# Side-chain changes in a minibinder designed against Coprothermobacter glutamyl-tRNA amidotransferase

The starting design was an 88-residue minibinder that laid its first and third helices against a mostly helical surface of glutamyl-tRNA amidotransferase from Coprothermobacter.

Target sequence: MSLKEKLQEDLKNAMKAKDSVKLEVVRSVVTGIKNLEVQKMGEADDNDVLQVIKQEVKKRREAIEMYQKAGRTDLLEQEKAELSVLESYLPPLMSDEEIRQVVKSYIDKLQPKSMKDRGKIMGSLMQELKGKADGNTVGSILDEELEKFFGGG

Starting design: MTEEELVADLASTLAKIDEVAAKAPPGKPHSEKNLLEIAELAIEFLRKHKNPTSRYIVVRRAQQLEYESPTEPAERAEALVVAEAKKQ

In silico complex, binder last:
Amino acid sequence: MSLKEKLQEDLKNAMKAKDSVKLEVVRSVVTGIKNLEVQKMGEADDNDVLQVIKQEVKKRREAIEMYQKAGRTDLLEQEKAELSVLESYLPPLMSDEEIRQVVKSYIDKLQPKSMKDRGKIMGSLMQELKGKADGNTVGSILDEELEKFFGGG
Amino acid sequence: MTEEELVADLASTLAKIDEVAAKAPPGKPHSEKNLLEIAELAIEFLRKHKNPTSRYIVVRRAQQLEYESPTEPAERAEALVVAEAKKQ
């Protein structure tokens, strides 16, 4: 079952259960998918759907900040509830240890000569880890493992 | 326009929308007149401001009120707001 199909099923289930928070979230995502499919002139794949979901997450986080600035904390709780539902569709982020194992693998495979190679390795890492790990965390772990590799020890 | 001016305009627009929405008794659907007035307030904001987050907030508020009173006039009023939001 594709993620798009799961969202369509969840839409039906939220309507049946009268779950207004989930209904609004899933409706927003389905609309975003339809807009993306028109723009690309093709069917959305799971990666496309995840991008739509991430955009919806970003919108909610930015709205929460603006509600605080506007003094409308009464509207925050609904946005937070919707944010929680959206995040439930995203894969969990990799742990620091999981990230470290990938970093070690790339260092071993690429055999860097000096810290001048950091940018190349970082680029390759982020290409694989996009959406699975925070870039700052990956960079920090890469720096630690490069220090070990070059004998900072 | 400064972020402070944007936030102040947003807060003012939301407050005006709340005033119109409060004219409906608790548990009663909003009148078509009030739904159109809410849509006009939202559209006025959308025409003045291009900040994506504030536009999202205003559209969301109009949609929430449609959801509270899922009637044909509410659907039409919400459609006017959505159409304005899509204009660049």

From helix 1, binder Val7 and Leu10 covered the patch formed by target Met66, Lys69 and Ala70, flanked by salt bridges from Glu3 to target Lys69 and from Asp18 to target Arg72. From helix 3, Thr53, Tyr56 and Ile57 lay along the target between Lys59 and Tyr67, while binder Arg60 reached target Glu79 and Glu82.

All structures and effects on binding were computed, not measured. Each mutant was compared with the parent sequence, the best design at that point.

## V7Y and R60Y

Tyrosines replaced binder Val7, which rested on target Lys69 and Ala70, and binder Arg60, which paired with target Glu79 and Glu82. Under these changes, predicted binding was far worse. No reliable complex emerged, so crowding by the rings was only a possible explanation.

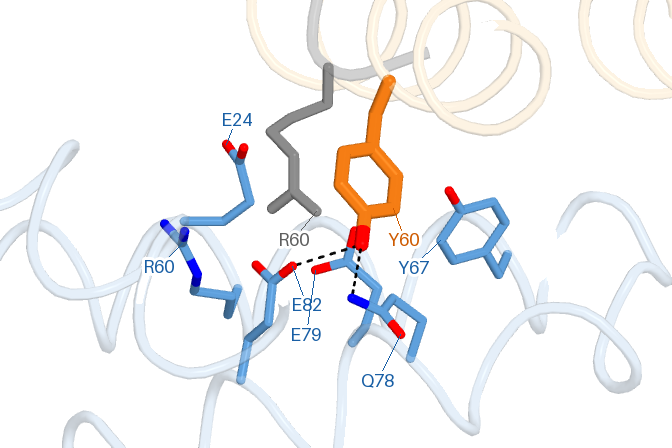
R60Y is shown with the old side chain in gray, the new one in orange, and target residues including Glu24, Glu79 and Glu82 in blue. The close-ups each come from a single predicted structure, whose polar contacts are dashed; a bond that most other predictions lack is treated as absent in the text.

## L10Y and T53D

Binder Leu10 and Thr53 both touched target Met66, and Thr53 also hydrogen-bonded to target Glu62. Put simply, L10Y with T53D was predicted to make the binder stick far less tightly. Its placement was uncertain, but aspartate may have been repelled by Glu62, or tyrosine may have fitted poorly against Met66.

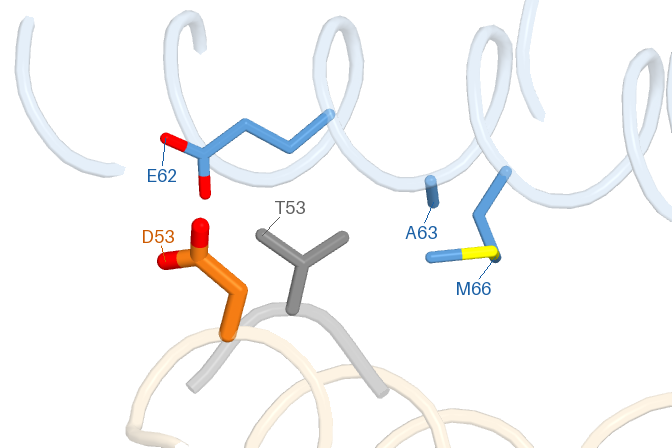
T53D is shown with target Glu62, Ala63 and Met66.

## V7I and R60Y

Binder Val7, beside target Lys69 and Ala70, became isoleucine, and binder Arg60, the partner of target Glu79 and Glu82, became tyrosine. Through these changes, modelled affinity fell. Ile7 additionally reached target Met66, while Tyr60 lay against target Glu24 and hydrogen-bonded to Glu82 in place of the salt bridges. The loss was milder than with V7Y and R60Y, suggesting that isoleucine suited position 7 better than tyrosine.

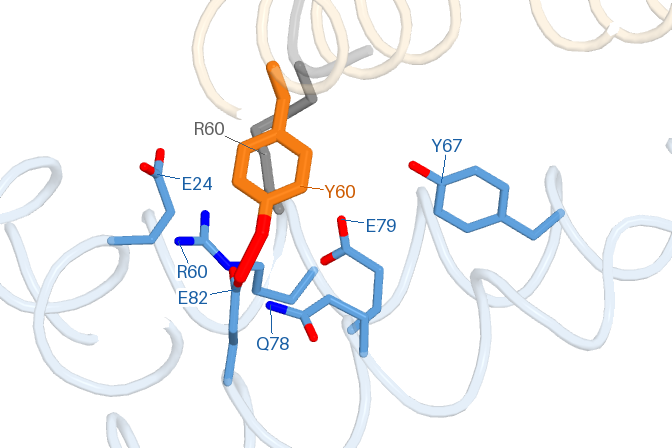
R60Y is shown among target Glu24, Arg60, Glu79 and Glu82.

## L14Y and T53K

Binder Leu14 leaned on target Arg72, and Thr53 sat against target Glu62 and Met66. With L14Y and T53K, the binder was expected to grip far worse. No dependable arrangement was found. Although lysine complements glutamate in charge, it may have been too long for the threonine's site.

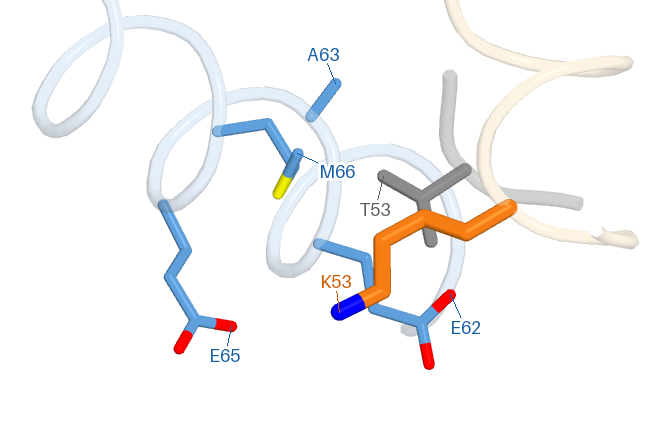
T53K is shown with target Glu62, Glu65 and Met66.

## T53K, Y56E and R60K

These changes affected binder Thr53, bonded to target Glu62; Tyr56, lying on target Lys59 and Ala63 and bonded to target Arg60; and binder Arg60, paired with target Glu79 and Glu82. For predicted binding, the combination was strongly detrimental. The contacts could not be assigned, although T53K was a plausible contributor, being shared with the preceding mutant.

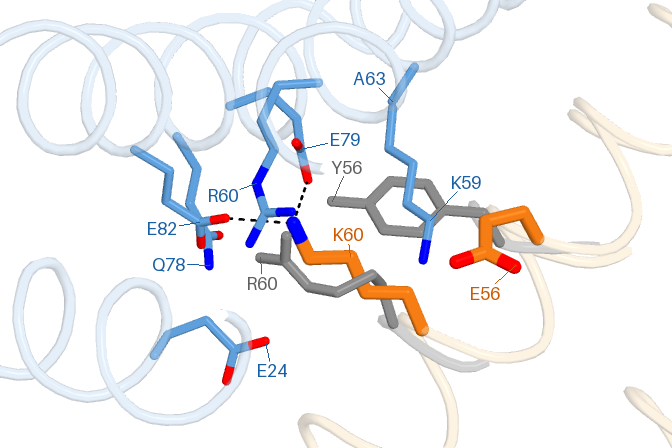
R60K and Y56E are shown with target Lys59, Arg60, Glu79 and Glu82.

## Y56R, I57V and E66F

Binder Tyr56 contacted target Lys59, Arg60 and Ala63, and Ile57 nestled against target Ala63, Met66 and Tyr67. Binder Glu66 had no consistent partner. Under the three changes, computed binding was essentially unaffected, and the parent sequence was kept.

Arg56 still touched target Lys59 and formed a salt bridge with Glu62, Val57 kept the isoleucine's partners, and Phe66 stayed out of contact. Binder Ala11 and Arg61 gained contacts while binder Leu14 and Tyr67 lost theirs, so gains and losses may have cancelled.

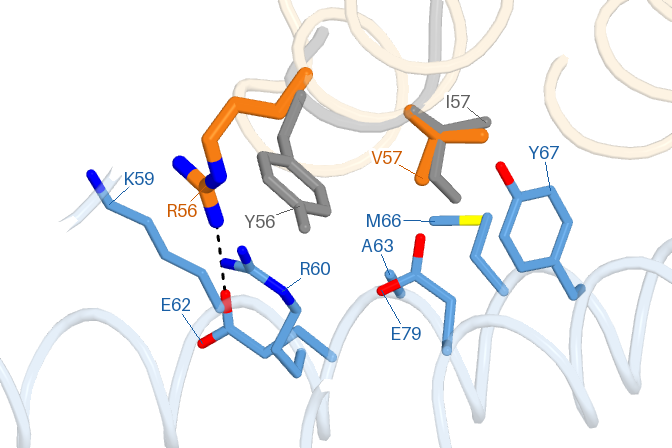
Y56R and I57V are shown with target Lys59, Glu62, Ala63, Met66 and Tyr67.

## V7Y and T53W

Aromatic residues replaced binder Val7, next to target Lys69 and Ala70, and Thr53, next to target Glu62 and Met66. The pair was predicted to make the binder stick much less tightly. It could not be placed with confidence, perhaps because large rings at these close contacts held the helices off the target.

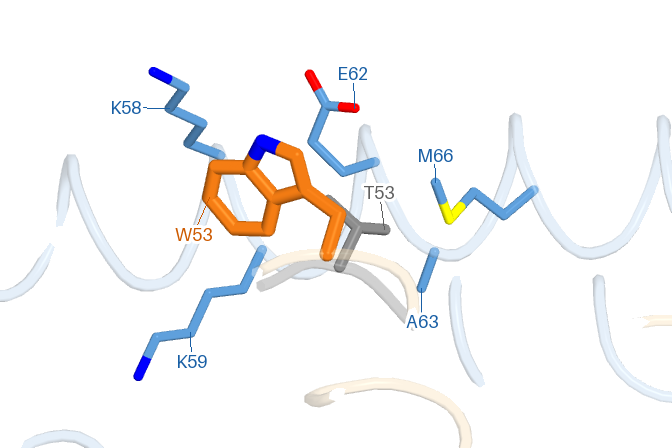
T53W is shown with target Lys59, Glu62, Ala63 and Met66.

## V7R and D18E

The binder was modified at Val7, which touched target Lys69 and Ala70, and at Asp18, which paired with target Arg72. Its computed affinity fell sharply. The model gave no trustworthy contacts, but arginine would have brought a positive charge close to Lys69, where a nonpolar side chain had been.

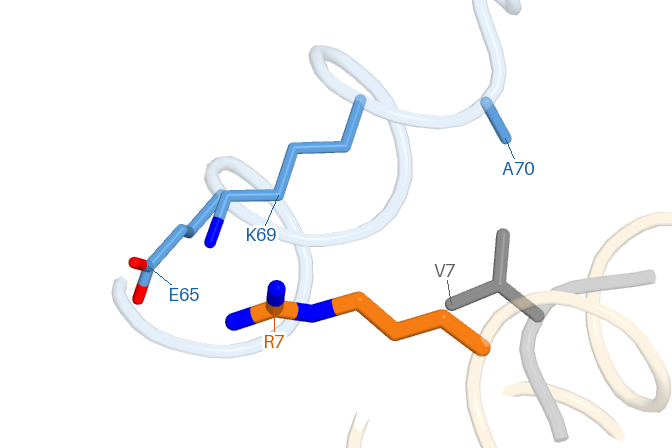
V7R is shown with target Glu65, Lys69 and Ala70.

## D18E, R60H and Y67N

Binder Asp18 paired with target Arg72, binder Arg60 paired with target Glu79 and Glu82, and binder Tyr67 touched target Leu23. With all three changed, the modelled grip was about the same, and the parent sequence stayed.

Glu18 only grazed target Arg72 and Leu75. His60 met target Glu24 and, like binder Gln64, hydrogen-bonded to target Glu82, while Asn67 bonded to target Glu24 and Arg27. These bonds, with new packing by binder Ala11 and Leu14, may have offset the lost salt bridges.

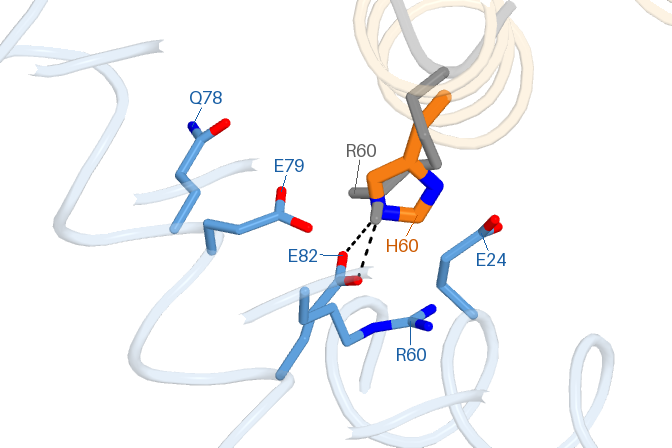
R60H is shown with target Glu24, Glu79 and Glu82.

## S54A and Y67R

Binder Ser54 brushed target Met66, and binder Tyr67 rested on target Leu23. For predicted binding, S54A with Y67R was beneficial, and this mutant became the parent sequence. Arg67 formed a salt bridge with target Glu24, despite lying near target Arg27, while Ala54 still only brushed Met66. Either the new charge pair or alanine's preference for helices could have helped.

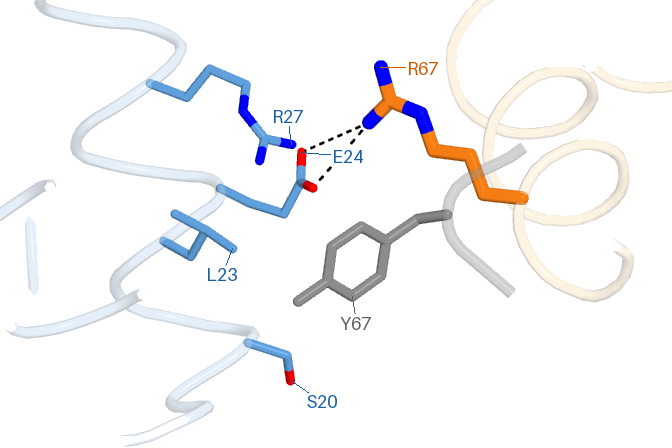
Y67R is shown with target Leu23, Glu24 and Arg27.

## V7I, R60K and R67Y

Binder Val7, on target Lys69 and Ala70, became isoleucine; binder Arg60, paired with target Glu79 and Glu82, became lysine; and Arg67, paired with target Glu24, reverted to tyrosine. Under these changes, predicted binding was better, and the mutant, still carrying S54A, became the parent sequence.

Ile7 and Ala54 now both packed against target Met66. Lys60 kept the salt bridges and touched Glu24, whereas binder Tyr67 made only glancing contact. Fuller nonpolar coverage of Met66 was a likely benefit, although no change was tested alone.

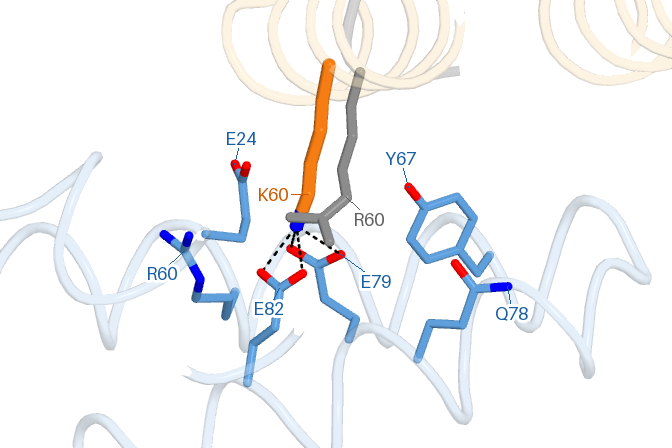
R60K is shown with target Glu24, Arg60, Glu79 and Glu82.

## L6V, I7Q and L14M

Binder Leu6 skimmed target Met66, Ile7 covered target Met66, Lys69 and Ala70, and Leu14 now lay on target Leu75. In short, changing them was predicted to make the binder stick far less tightly. Val6 had no lasting contact, Gln7 and Met14 scarcely reached the target, and binder Leu10 came off Met66. Polar glutamine may have helped loosen helix 1 from this nonpolar patch.

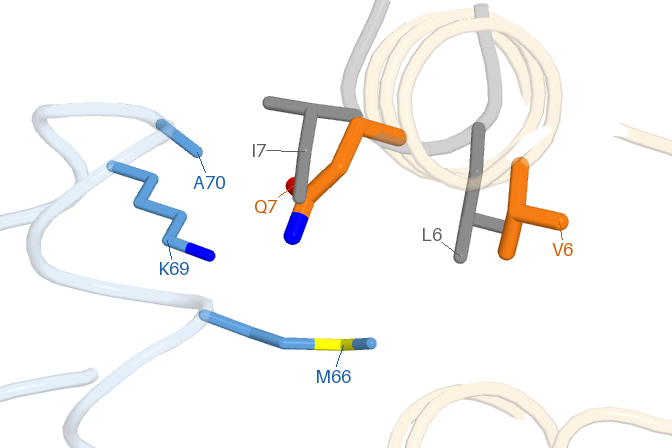
I7Q and L6V are shown with target Met66, Lys69 and Ala70.

## L14K, I57A and Y67Q

Binder Leu14 touched target Leu75, Ile57 sat against target Ala63, Met66 and Tyr67, and binder Tyr67 grazed target Glu24 and Arg27. Through their replacement, modelled affinity dropped steeply.

Lys14 and Ala57 made only marginal contact. Binder Glu3 and Ile7 lost their hold on target Lys69, as did Leu10 on Met66. The loss of hydrophobic packing apparently outweighed new contacts from Gln67 to target Arg27 and from Gln64 to target Glu24.

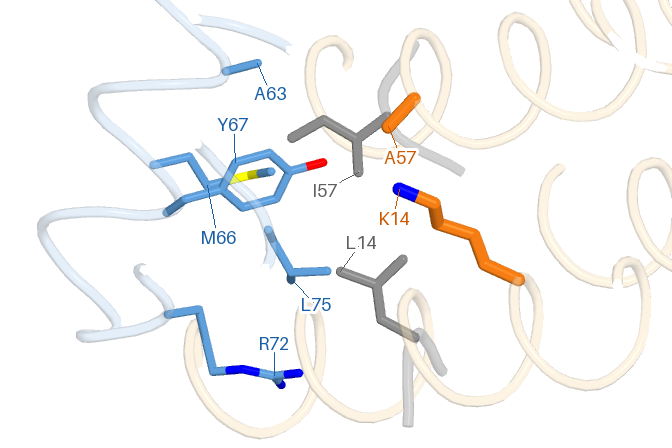
I57A and L14K are shown with target Ala63, Met66, Tyr67 and Leu75.

## K28E and P70G

Binder Lys28 and Pro70 lay in loops without persistent target contacts. With K28E and P70G, the binder was expected to grip about the same, and the changes were not carried forward. Neither new residue engaged the target, which probably explained the result.

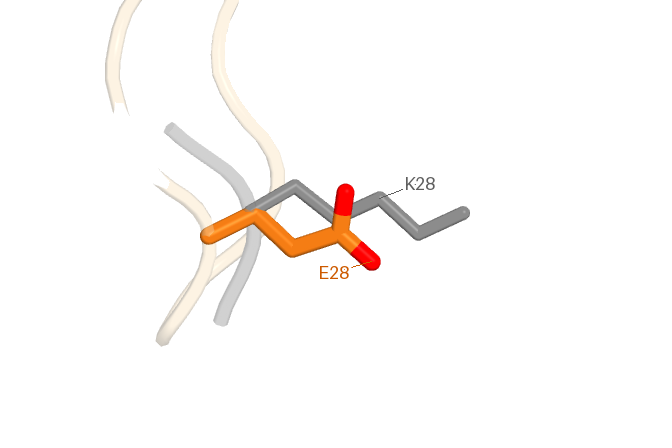
K28E is shown with no target residue near enough to be drawn.

## Y56L and K60L

Binder Tyr56 lay on target Lys59 and Ala63 and now hydrogen-bonded to target Glu79, while Lys60 paired with Glu79 and Glu82. For computed binding, leucine at both positions was strongly detrimental. No convincing complex was obtained, possibly because leucines could offer these glutamates neither charge nor hydrogen bonds.

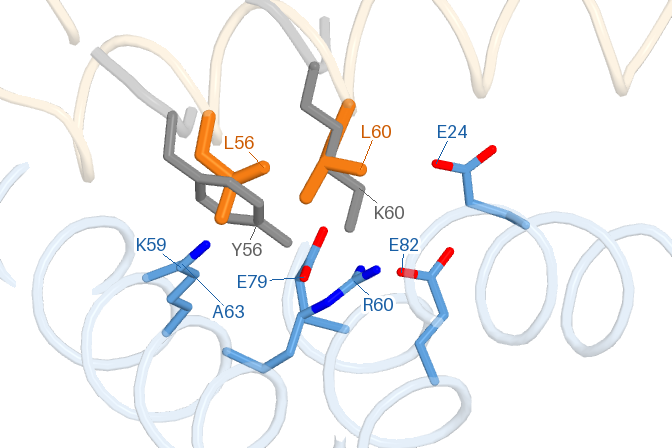
K60L and Y56L are shown with target Lys59, Ala63, Glu79 and Glu82.

## I7Y and N51M

Binder Ile7 covered target Met66, Lys69 and Ala70, and Asn51, in a binder loop, just reached Met66. Under I7Y and N51M, predicted binding was worse. Met51 packed against Met66, but Tyr7 no longer touched Ala70, and binder Asp18 approached the like-charged target Asp74. The ring may have displaced helix 1, consistent with the other mutants carrying Tyr7.

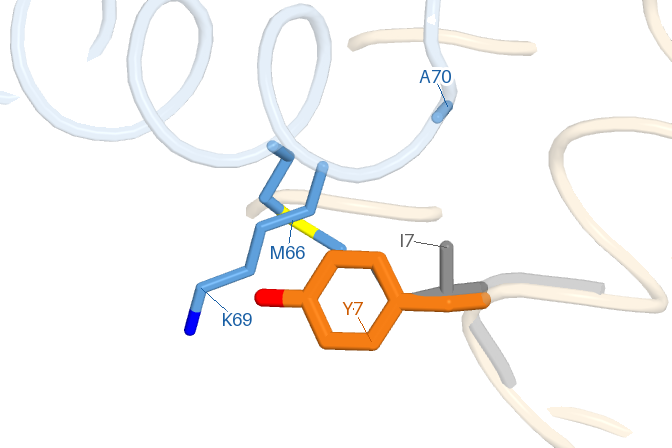
I7Y is shown with target Met66, Lys69 and Ala70.

## The final design and the target's preferences

The best design carried V7I, S54A and R60K. It was predicted to bind far better than the starting design, through a confidently modelled interface.

Final design: MTEEELIADLASTLAKIDEVAAKAPPGKPHSEKNLLEIAELAIEFLRKHKNPTARYIVVKRAQQLEYESPTEPAERAEALVVAEAKKQ

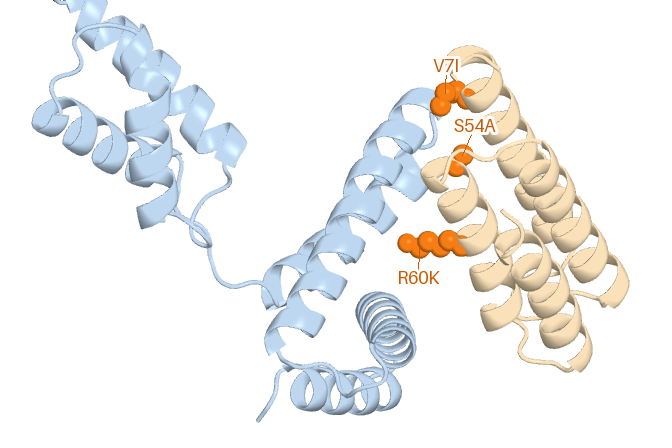
The final complex is shown with the target in pale blue, the binder in pale orange, and the V7I, S54A and R60K side chains as orange spheres.

The predictions favored a nonpolar core around target Met66, built from binder Ile7, Leu10, Ala54 and Ile57, with Leu14 on target Leu75 and a compact Thr53 hydrogen-bonded to target Glu62. Around this core they favored polar partners: Glu3 and Asp18 for target Lys69 and Arg72, Tyr56 for target Glu79, and Lys60 for target Glu79 and Glu82. Binder Arg56, Val57 and His60 were tolerated in combinations, and position 67 accepted several side chains.

The predictions disfavored mutants with aromatic, polar or charged residues at binder position 7, charged or bulky residues at 53, alanine at 57, or leucine or tyrosine at 60. Because every mutant combined changes, these preferences remained inferences, best supported at positions 7 and 53, where they recurred.